Substitutions in a minibinder against an EthD family reductase

The target was an EthD family reductase from a Syntrophomonadaceae bacterium.

Target sequence: MVKIGSFYPNGEGATFDMKYYCEVYVPLLREWFGEALKKVVVDQGIYGGEPDAPPFFRAMGQFYFDTEEEGVSAYFSNLSKMAVERPNFTNITPIIQISQVIVEE

Starting binder sequence: GRTEELLEILEEIVEYVDTLDDEEFQEVFDKLREELKETPLDEEEAEEFVEEYEEMIEETENPILKNLKDEIRLLIWYLARQ

The predicted pose of the binder on its target:
């Protein structure tokens, strides 16, 4: 199992509309990625780093696929659609990482 | 050669992305993905290609390209690793 993670860094002037992300954007991703998308986890940052410091990431979207090929194909075949929608929920450019899932309970 | 095809695709992205509709935009990125898949880069070639891409992005005021910066870089590195 593979995960493509989308990590939205915190920063001055950063905005993130979690409601739009969860209610509009994620359903669109499910439509675009189709059956390749096996699981979605969305995280809202609370704390990170030093005491009283804001989280490193405002939000995280984690998208799970059975294989690297399925994940890469689904994600990168839909780059334009994601780019068009992204300004609707954030002004943050996400950091993207492809990870192999080693343990899942 | 192969590097020339990849650079032409990057030029299409940089020069035309703000004038493309969604379907044309997707076609350009699909072309990039297929070309990188057919034409694997060694580590040095991939580093050079990423540097060229980053220079193009730095010069553009296109918000879509800046928004896709890390995705395109990740795709380049992923395919070069194959």
């Amino acid at each position: 199992m593979v995960k493509i993670g989308s990590f939205y860094p915190n920063g001055e002037g950063a905005t993130f509309d979690m409601k739009y992300y969860c209610e509009v954007y994620v359903p669109l991703l499910r439509e675009w990625f189709g059956e390749a998308l096996k699981k979605v986890v969305v995280d809202q940052g609370i704390y990170g780093g030093e005491p009283d410091a804001p989280p490193f990431f405002r939000a995280m979207g984690q998208f799970y696929f059975d294989t690297e090929e399925e994940g890469v194909s689904a994600y990168f075949s839909n780059l334009s659609k994601m780019a068009v929608e992204r300004p609707n929920f954030t002004n943050i450019t996400p950091i993207i990482q492809i990870s192999q899932v080693i343990v899942e309970e | 050669g192969r590097t020339e095809e990849l650079l032409e695709i990057l030029e299409e992205i940089v020069e035309y992305v703000d004038t493309l509709d969604d379907e044309e935009f997707q076609e350009v990125f699909d072309k990039l993905r297929e070309e990188l898949k057919e034409t694997p880069l060694d580590e040095e070639e991939a580093e050079e290609f990423v540097e060229e891409y980053e220079e193009m992005i730095e010069e553009t005021e296109n918000p879509i390209l800046k928004n896709l910066k890390d995705e395109i870089r990740l795709l380049i590195w992923y395919l070069a690793r194959q």

All complexes described here were modelled, and the binding outcomes drawn from them are predictions rather than measurements.

The first step combined F25K, D70E and E71K, and predicted affinity decreased sharply. In the starting binder, E71 formed a salt bridge with target R86, hydrogen-bonded to Y75 and lay against Y75, L79 and I96. Binder F25 rested on target S80, while D70 made only glancing contact. The variant could not be placed reliably on the target. A lysine facing R86 would turn attraction into repulsion, a plausible cause, although the other substitutions may have contributed. The starting design remained the template, the best design so far and the basis for the next step.

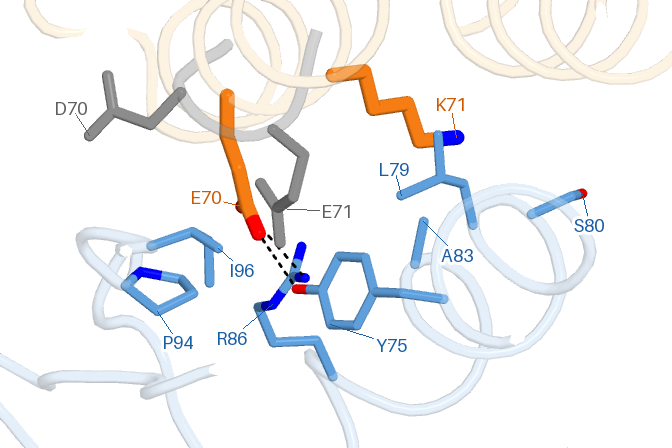
Binder substitutions E71K and D70E, with old side chains in gray, new ones in orange and target residues, including Y75, R86 and I96, in blue. In every panel, a dashed line is a polar contact in that particular model; some don't hold up in repeat predictions, and the text doesn't count them.

With Q26P, I64V and N67E, the binder ranked about the same. Proline kept contact with target S77 but lost the glutamine's hydrogen bonds to S77 and S80, and binder F29 slipped off target L79. At position 67, glutamate traded hydrogen bonds to target R86 for a salt bridge and added a hydrogen bond to T93. Position 64 still only grazed target A83. Gains and losses may have cancelled, and the template was unchanged.

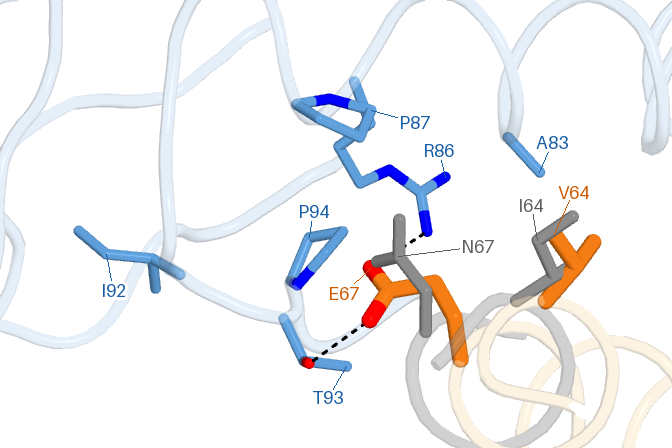
N67E and I64V beside target A83, R86, P87 and T93.

Next came F29M, L74A and Y78F, which were predicted to diminish binding and were not kept. Binder F29 had leaned on target L79, L74 on target F76, I96 and I98, and Y78 on target E68 and V72. No dependable complex emerged. Alanine would leave much of the hydrophobic patch beneath L74 uncovered, but its effect was not isolated.

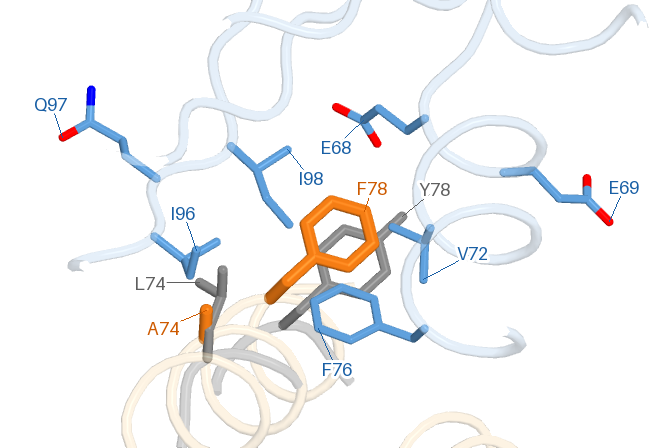
Y78F and L74A with target E68, V72, F76, I96 and I98.

The variant carrying D22N, E71R and L75F ranked far worse than the template. Binder D22 had merely brushed target S80 and V84, and L75 had sat against target F76. The new contacts were too uncertain to read, but a positive charge had again replaced the glutamate paired with target R86, making E71R the likeliest culprit.

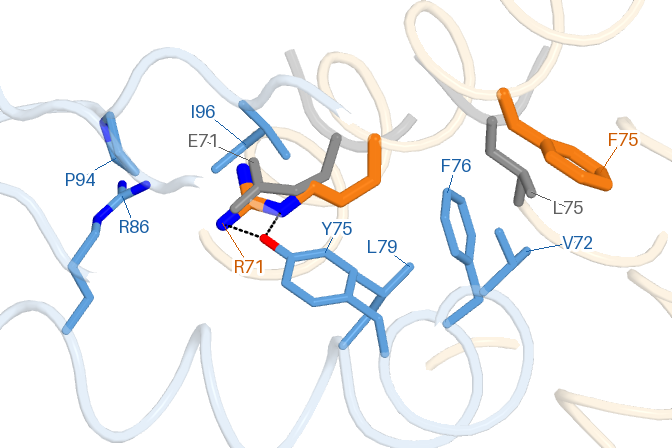
E71R and L75F near target Y75, F76, L79 and R86.

K66Y, made alone, was predicted to bind more weakly and was dropped. The lysine had only skimmed target T93, yet with tyrosine the binder had no well-defined placement. So slight a contact did not explain the loss.

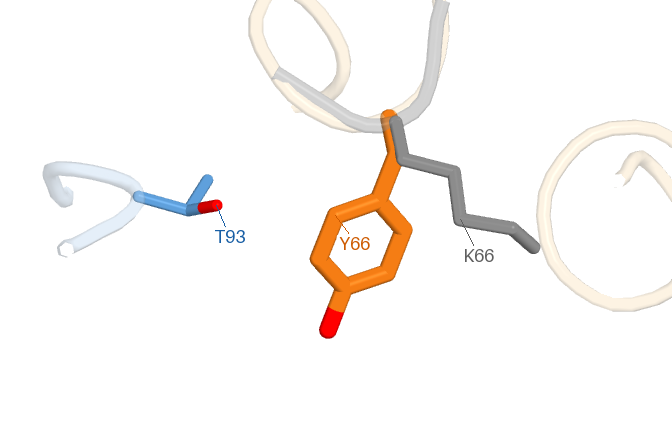
K66Y next to target T93.

After N67Y, E71M and L75I, predicted affinity decreased, and the template stood. Binder N67 and E71 had both made polar contacts with target R86, while L75 had covered target F76. The variant's binding geometry was unresolved. Methionine could in principle preserve the glutamate's packing, but not its salt bridge, and tyrosine may have been too bulky at 67.

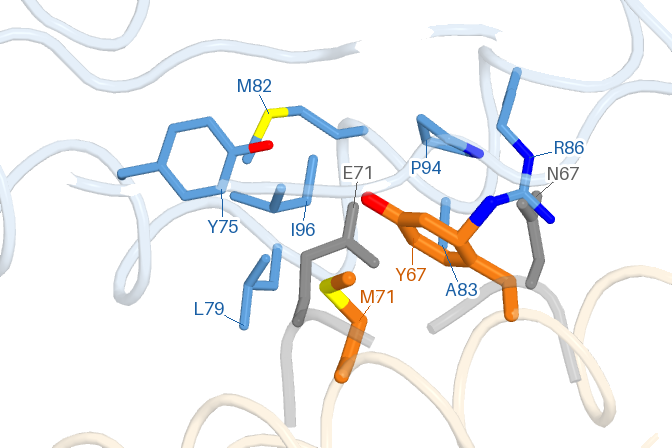
N67Y and E71M among target Y75, L79, A83 and R86.

The single substitution R33L was predicted to boost binding greatly, and it became the template. The arginine, on binder helix 2, had grazed target S77, whereas leucine lightly touched F76 and L79. Neighbouring contacts shifted: binder D22 and F25 settled on target V84, F25 left target S80, and Q26 moved from target S77 to S80. Binder N67 lost its backbone hydrogen bond to target R86. Since the leucine made so little contact, the benefit may have come from removing a charge beside a hydrophobic surface and letting the helix reseat.

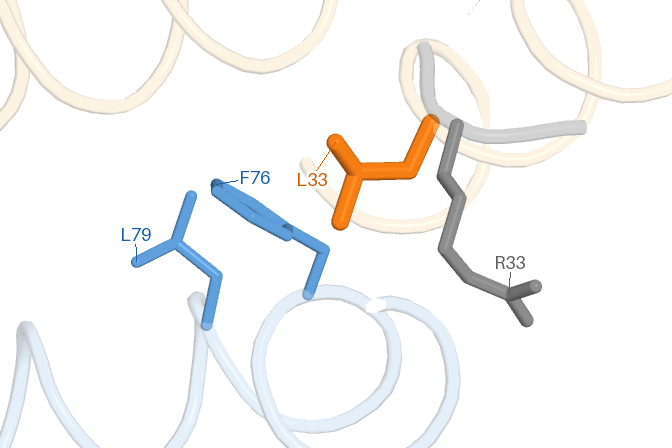
R33L with target F76 and L79, the old binder superimposed on the new pose.

On this template, F29R, K37M and I64A ranked far worse and were discarded. Binder F29 had lain across target L79 and S80, K37 had hydrogen-bonded to target S77, and I64 had met target A83. No trustworthy arrangement was found. Each substitution could have hurt, by putting charge against a leucine, removing a hydrogen-bond donor or shrinking a packing side chain.

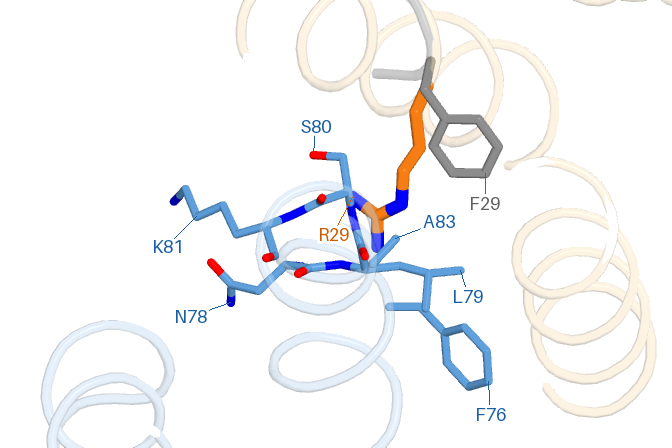
F29R near target F76, L79, S80 and A83, the variant superimposed on the earlier design's pose.

Q26M, P63F and N67S together brought a large increase in predicted affinity and were carried forward. Methionine lay along target S80, K81 and V84, as glutamine had, but offered a less polar surface. Where P63 had made no persistent contact, phenylalanine reached target R86, P87 and the loop residues T90, N91 and I92. Serine at 67 gave up target T93 and engaged R86 through both side chain and backbone. Binder L33 also settled on target L79 and I64 on target P87, while F29 left L79 and Y78 lost a hydrogen bond to target E68. The new ring was the most conspicuous change, but this step could not apportion credit.

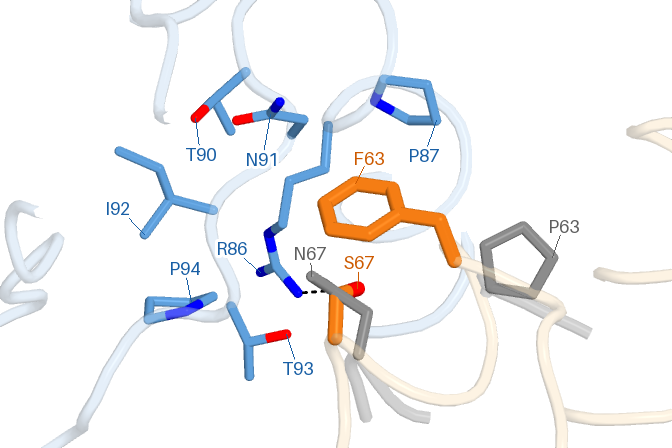
N67S and P63F with target R86, P87, T90, N91 and I92.

E5K, E55K and F63K left predicted affinity essentially unchanged, so the template stayed. Binder positions 5 and 55 had no lasting contact with the target before or after. Lysine at 63 lost all the phenylalanine's packing, while binder Y78 regained its hydrogen bond to target E68 and reached I98. Either those gains compensated, or the ring mattered less than its contacts suggested.

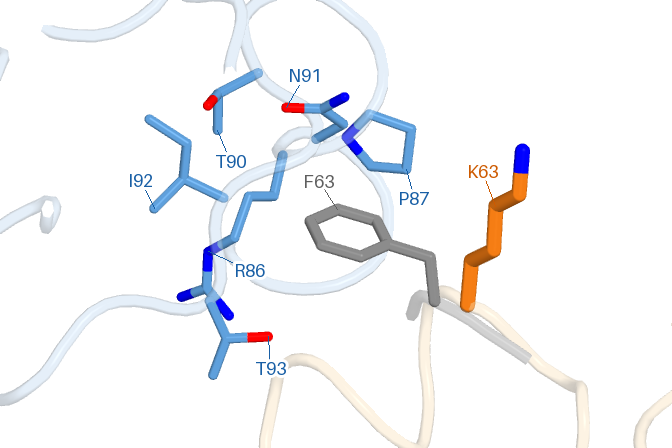
F63K beside target R86, P87 and the residues from T90 to T93.

The step with F63L, E71K and Y78F was predicted to diminish binding severely and was set aside. In the template, binder F63 covered the target around P87, E71 paired with target R86, and Y78 lay on target E68 and V72. The variant yielded no credible pose. As in the first step, charge reversal at 71 offered the simplest explanation.

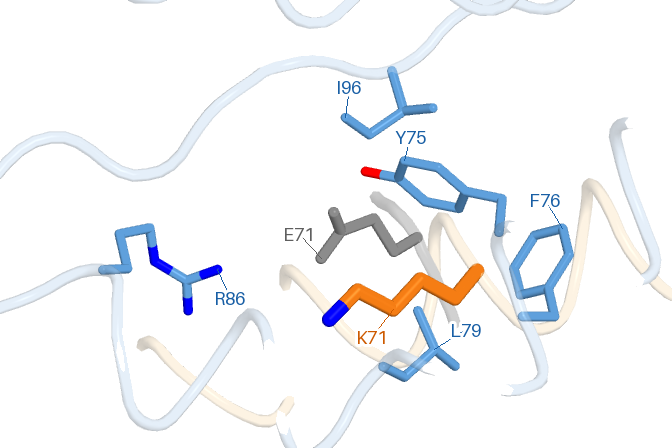
E71K amid target Y75, F76, L79, R86 and I96.

Combining F63L with D70Y and L75I gave a design that ranked level with the template and did not replace it. Leucine at 63 retained only target P87. Tyrosine at 70 lost the aspartate's hydrogen bond to the backbone of target I96 but lay on T93 as well as I95, and isoleucine at 75 still met target F76. Binder F29 returned to target L79, and the binder's K66 backbone and Y78 gained hydrogen bonds to target T93 and E68, respectively, perhaps offsetting the losses.

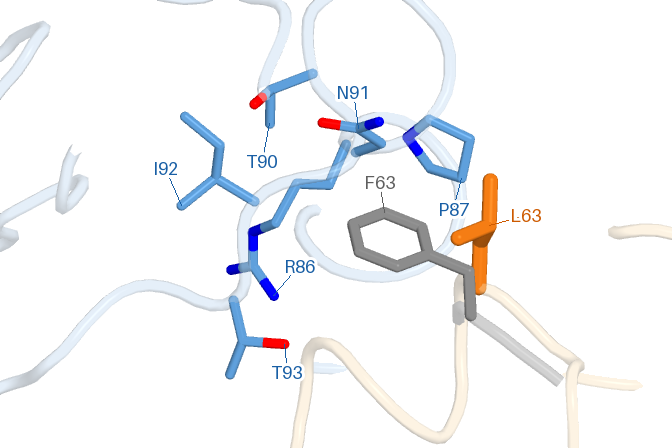
F63L with target R86, P87, T90, N91 and I92.

M26Y, F63I and D70W made no appreciable difference to predicted binding and were not adopted. Tyrosine at 26 covered the same target residues as methionine, isoleucine at 63 reached only target P87, and tryptophan at 70 kept target I95 without the hydrogen bond to I96. Binder F25, F29 and Y78 picked up interactions with target S80, L79 and E68, respectively. The substituted positions appeared tolerant of quite different shapes.

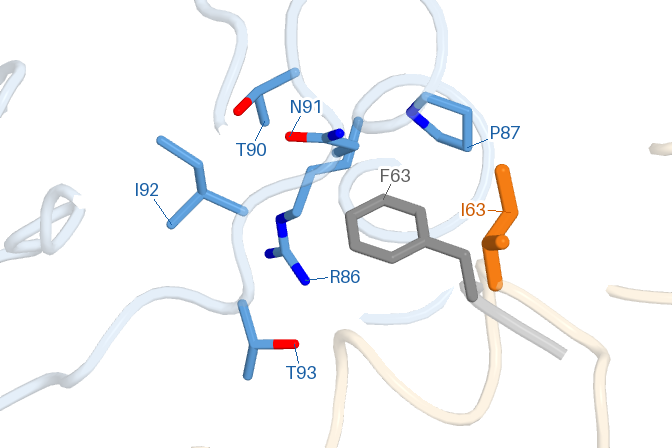
F63I alongside target R86, P87 and the residues from T90 to T93.

The binder with L33M, E71Q and Y78T was predicted to bind more weakly than the template. Glutamine at 71 preserved the packing and the hydrogen bond to target Y75, but replaced the R86 salt bridge with a hydrogen bond. Methionine at 33 scarcely reached target L79, and threonine at 78 kept target V72 but lost E68. A new salt bridge from binder R81 to target E68, and renewed contact between binder F29 and target L79, evidently did not compensate. The result fitted a need for negative charge at 71, although reduced packing could also account for it.

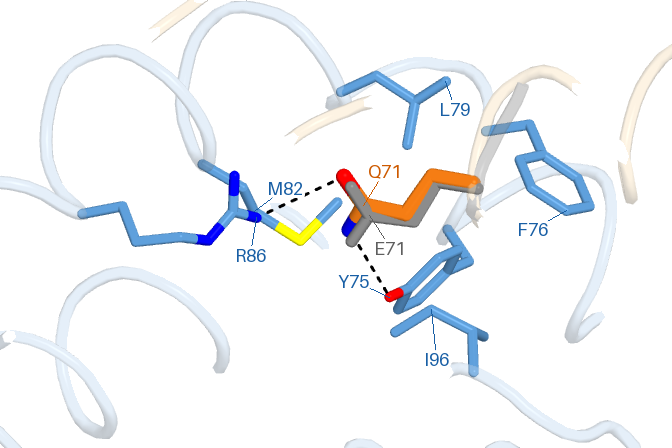
E71Q with target Y75, L79, M82, R86 and I96.

With I64V, D70Y and L75F, the design was predicted to bind more tightly and became the template. Valine kept the isoleucine's contacts with target A83, V84 and P87. Tyrosine at 70 again lay on target T93 and I95 at the cost of the hydrogen bond to I96. Phenylalanine at 75 extended from target F76 to V72, and binder Y78 hydrogen-bonded to target E68. Because I64V and D70Y had each appeared in neutral steps, L75F was a tempting but unproven explanation. Its presence here also suggested that the earlier loss with L75F owed more to the accompanying E71R.

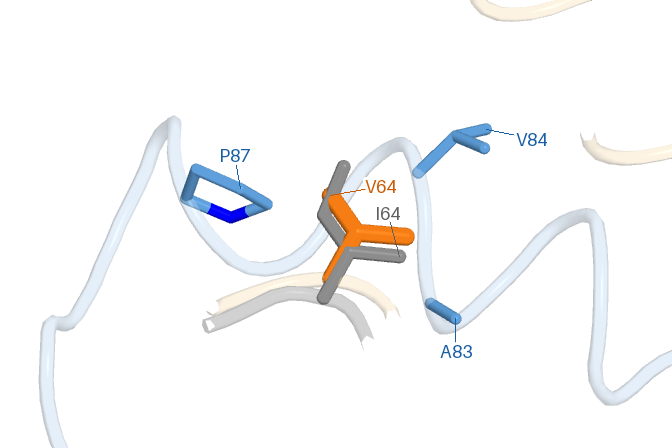
I64V against target A83, V84 and P87.

L20M ranked about the same and was not retained. Neither side chain at this binder loop position made sustained contact with the target.

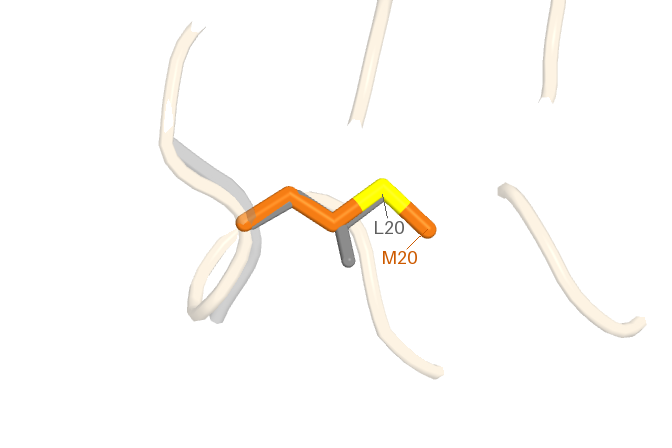
L20M, with no target residue near enough to be drawn.

The best design overall carried Q26M, R33L, P63F, I64V, N67S, D70Y and L75F. It ranked far better than the start, and its interface was predicted with confidence.

Final binder sequence: GRTEELLEILEEIVEYVDTLDDEEFMEVFDKLLEELKETPLDEEEAEEFVEEYEEMIEETENFVLKSLKYEIRLFIWYLARQ

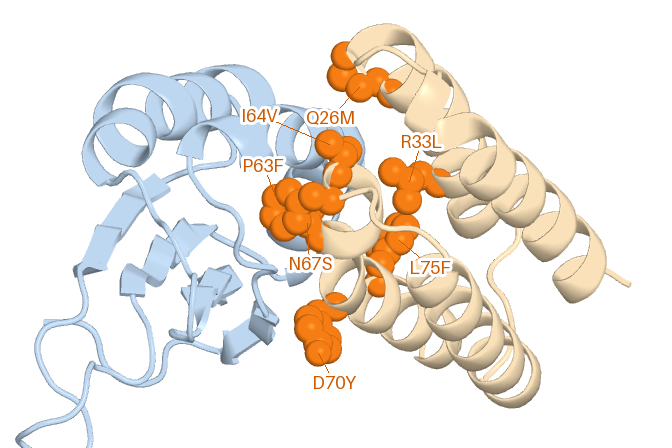
The whole final complex, with the target in pale blue, the binder in pale orange and side chains that differ from the start as orange spheres.

The predictions favored a largely hydrophobic face on binder helices 2 and 4, built around a polar anchor on target R86. That anchor comprised glutamate at 71, which also hydrogen-bonded to target Y75, and a hydrogen-bonding residue such as serine at 67. Along helix 4, binder V64 and L68 covered target L79, A83, V84 and P87, while binder L74, F75 and Y78 covered the patch formed by target V72, F76, I96 and I98. On helix 2, leucine was clearly preferred to arginine at 33. Binder F25, M26 and F29 supplied nonpolar packing around target S80 and V84, and binder D30 and K37 hydrogen-bonded to target S80 and S77. Positions 63 and 70 held aromatic rings but accepted alternatives.

Above all, the predictions argued against replacing binder E71: every variant that did so ranked worse, and far worse with lysine or arginine, though always alongside other substitutions. They also disfavored tyrosine at 66 and, less certainly, arginine at 29 or much smaller side chains at 64, 74 and 78.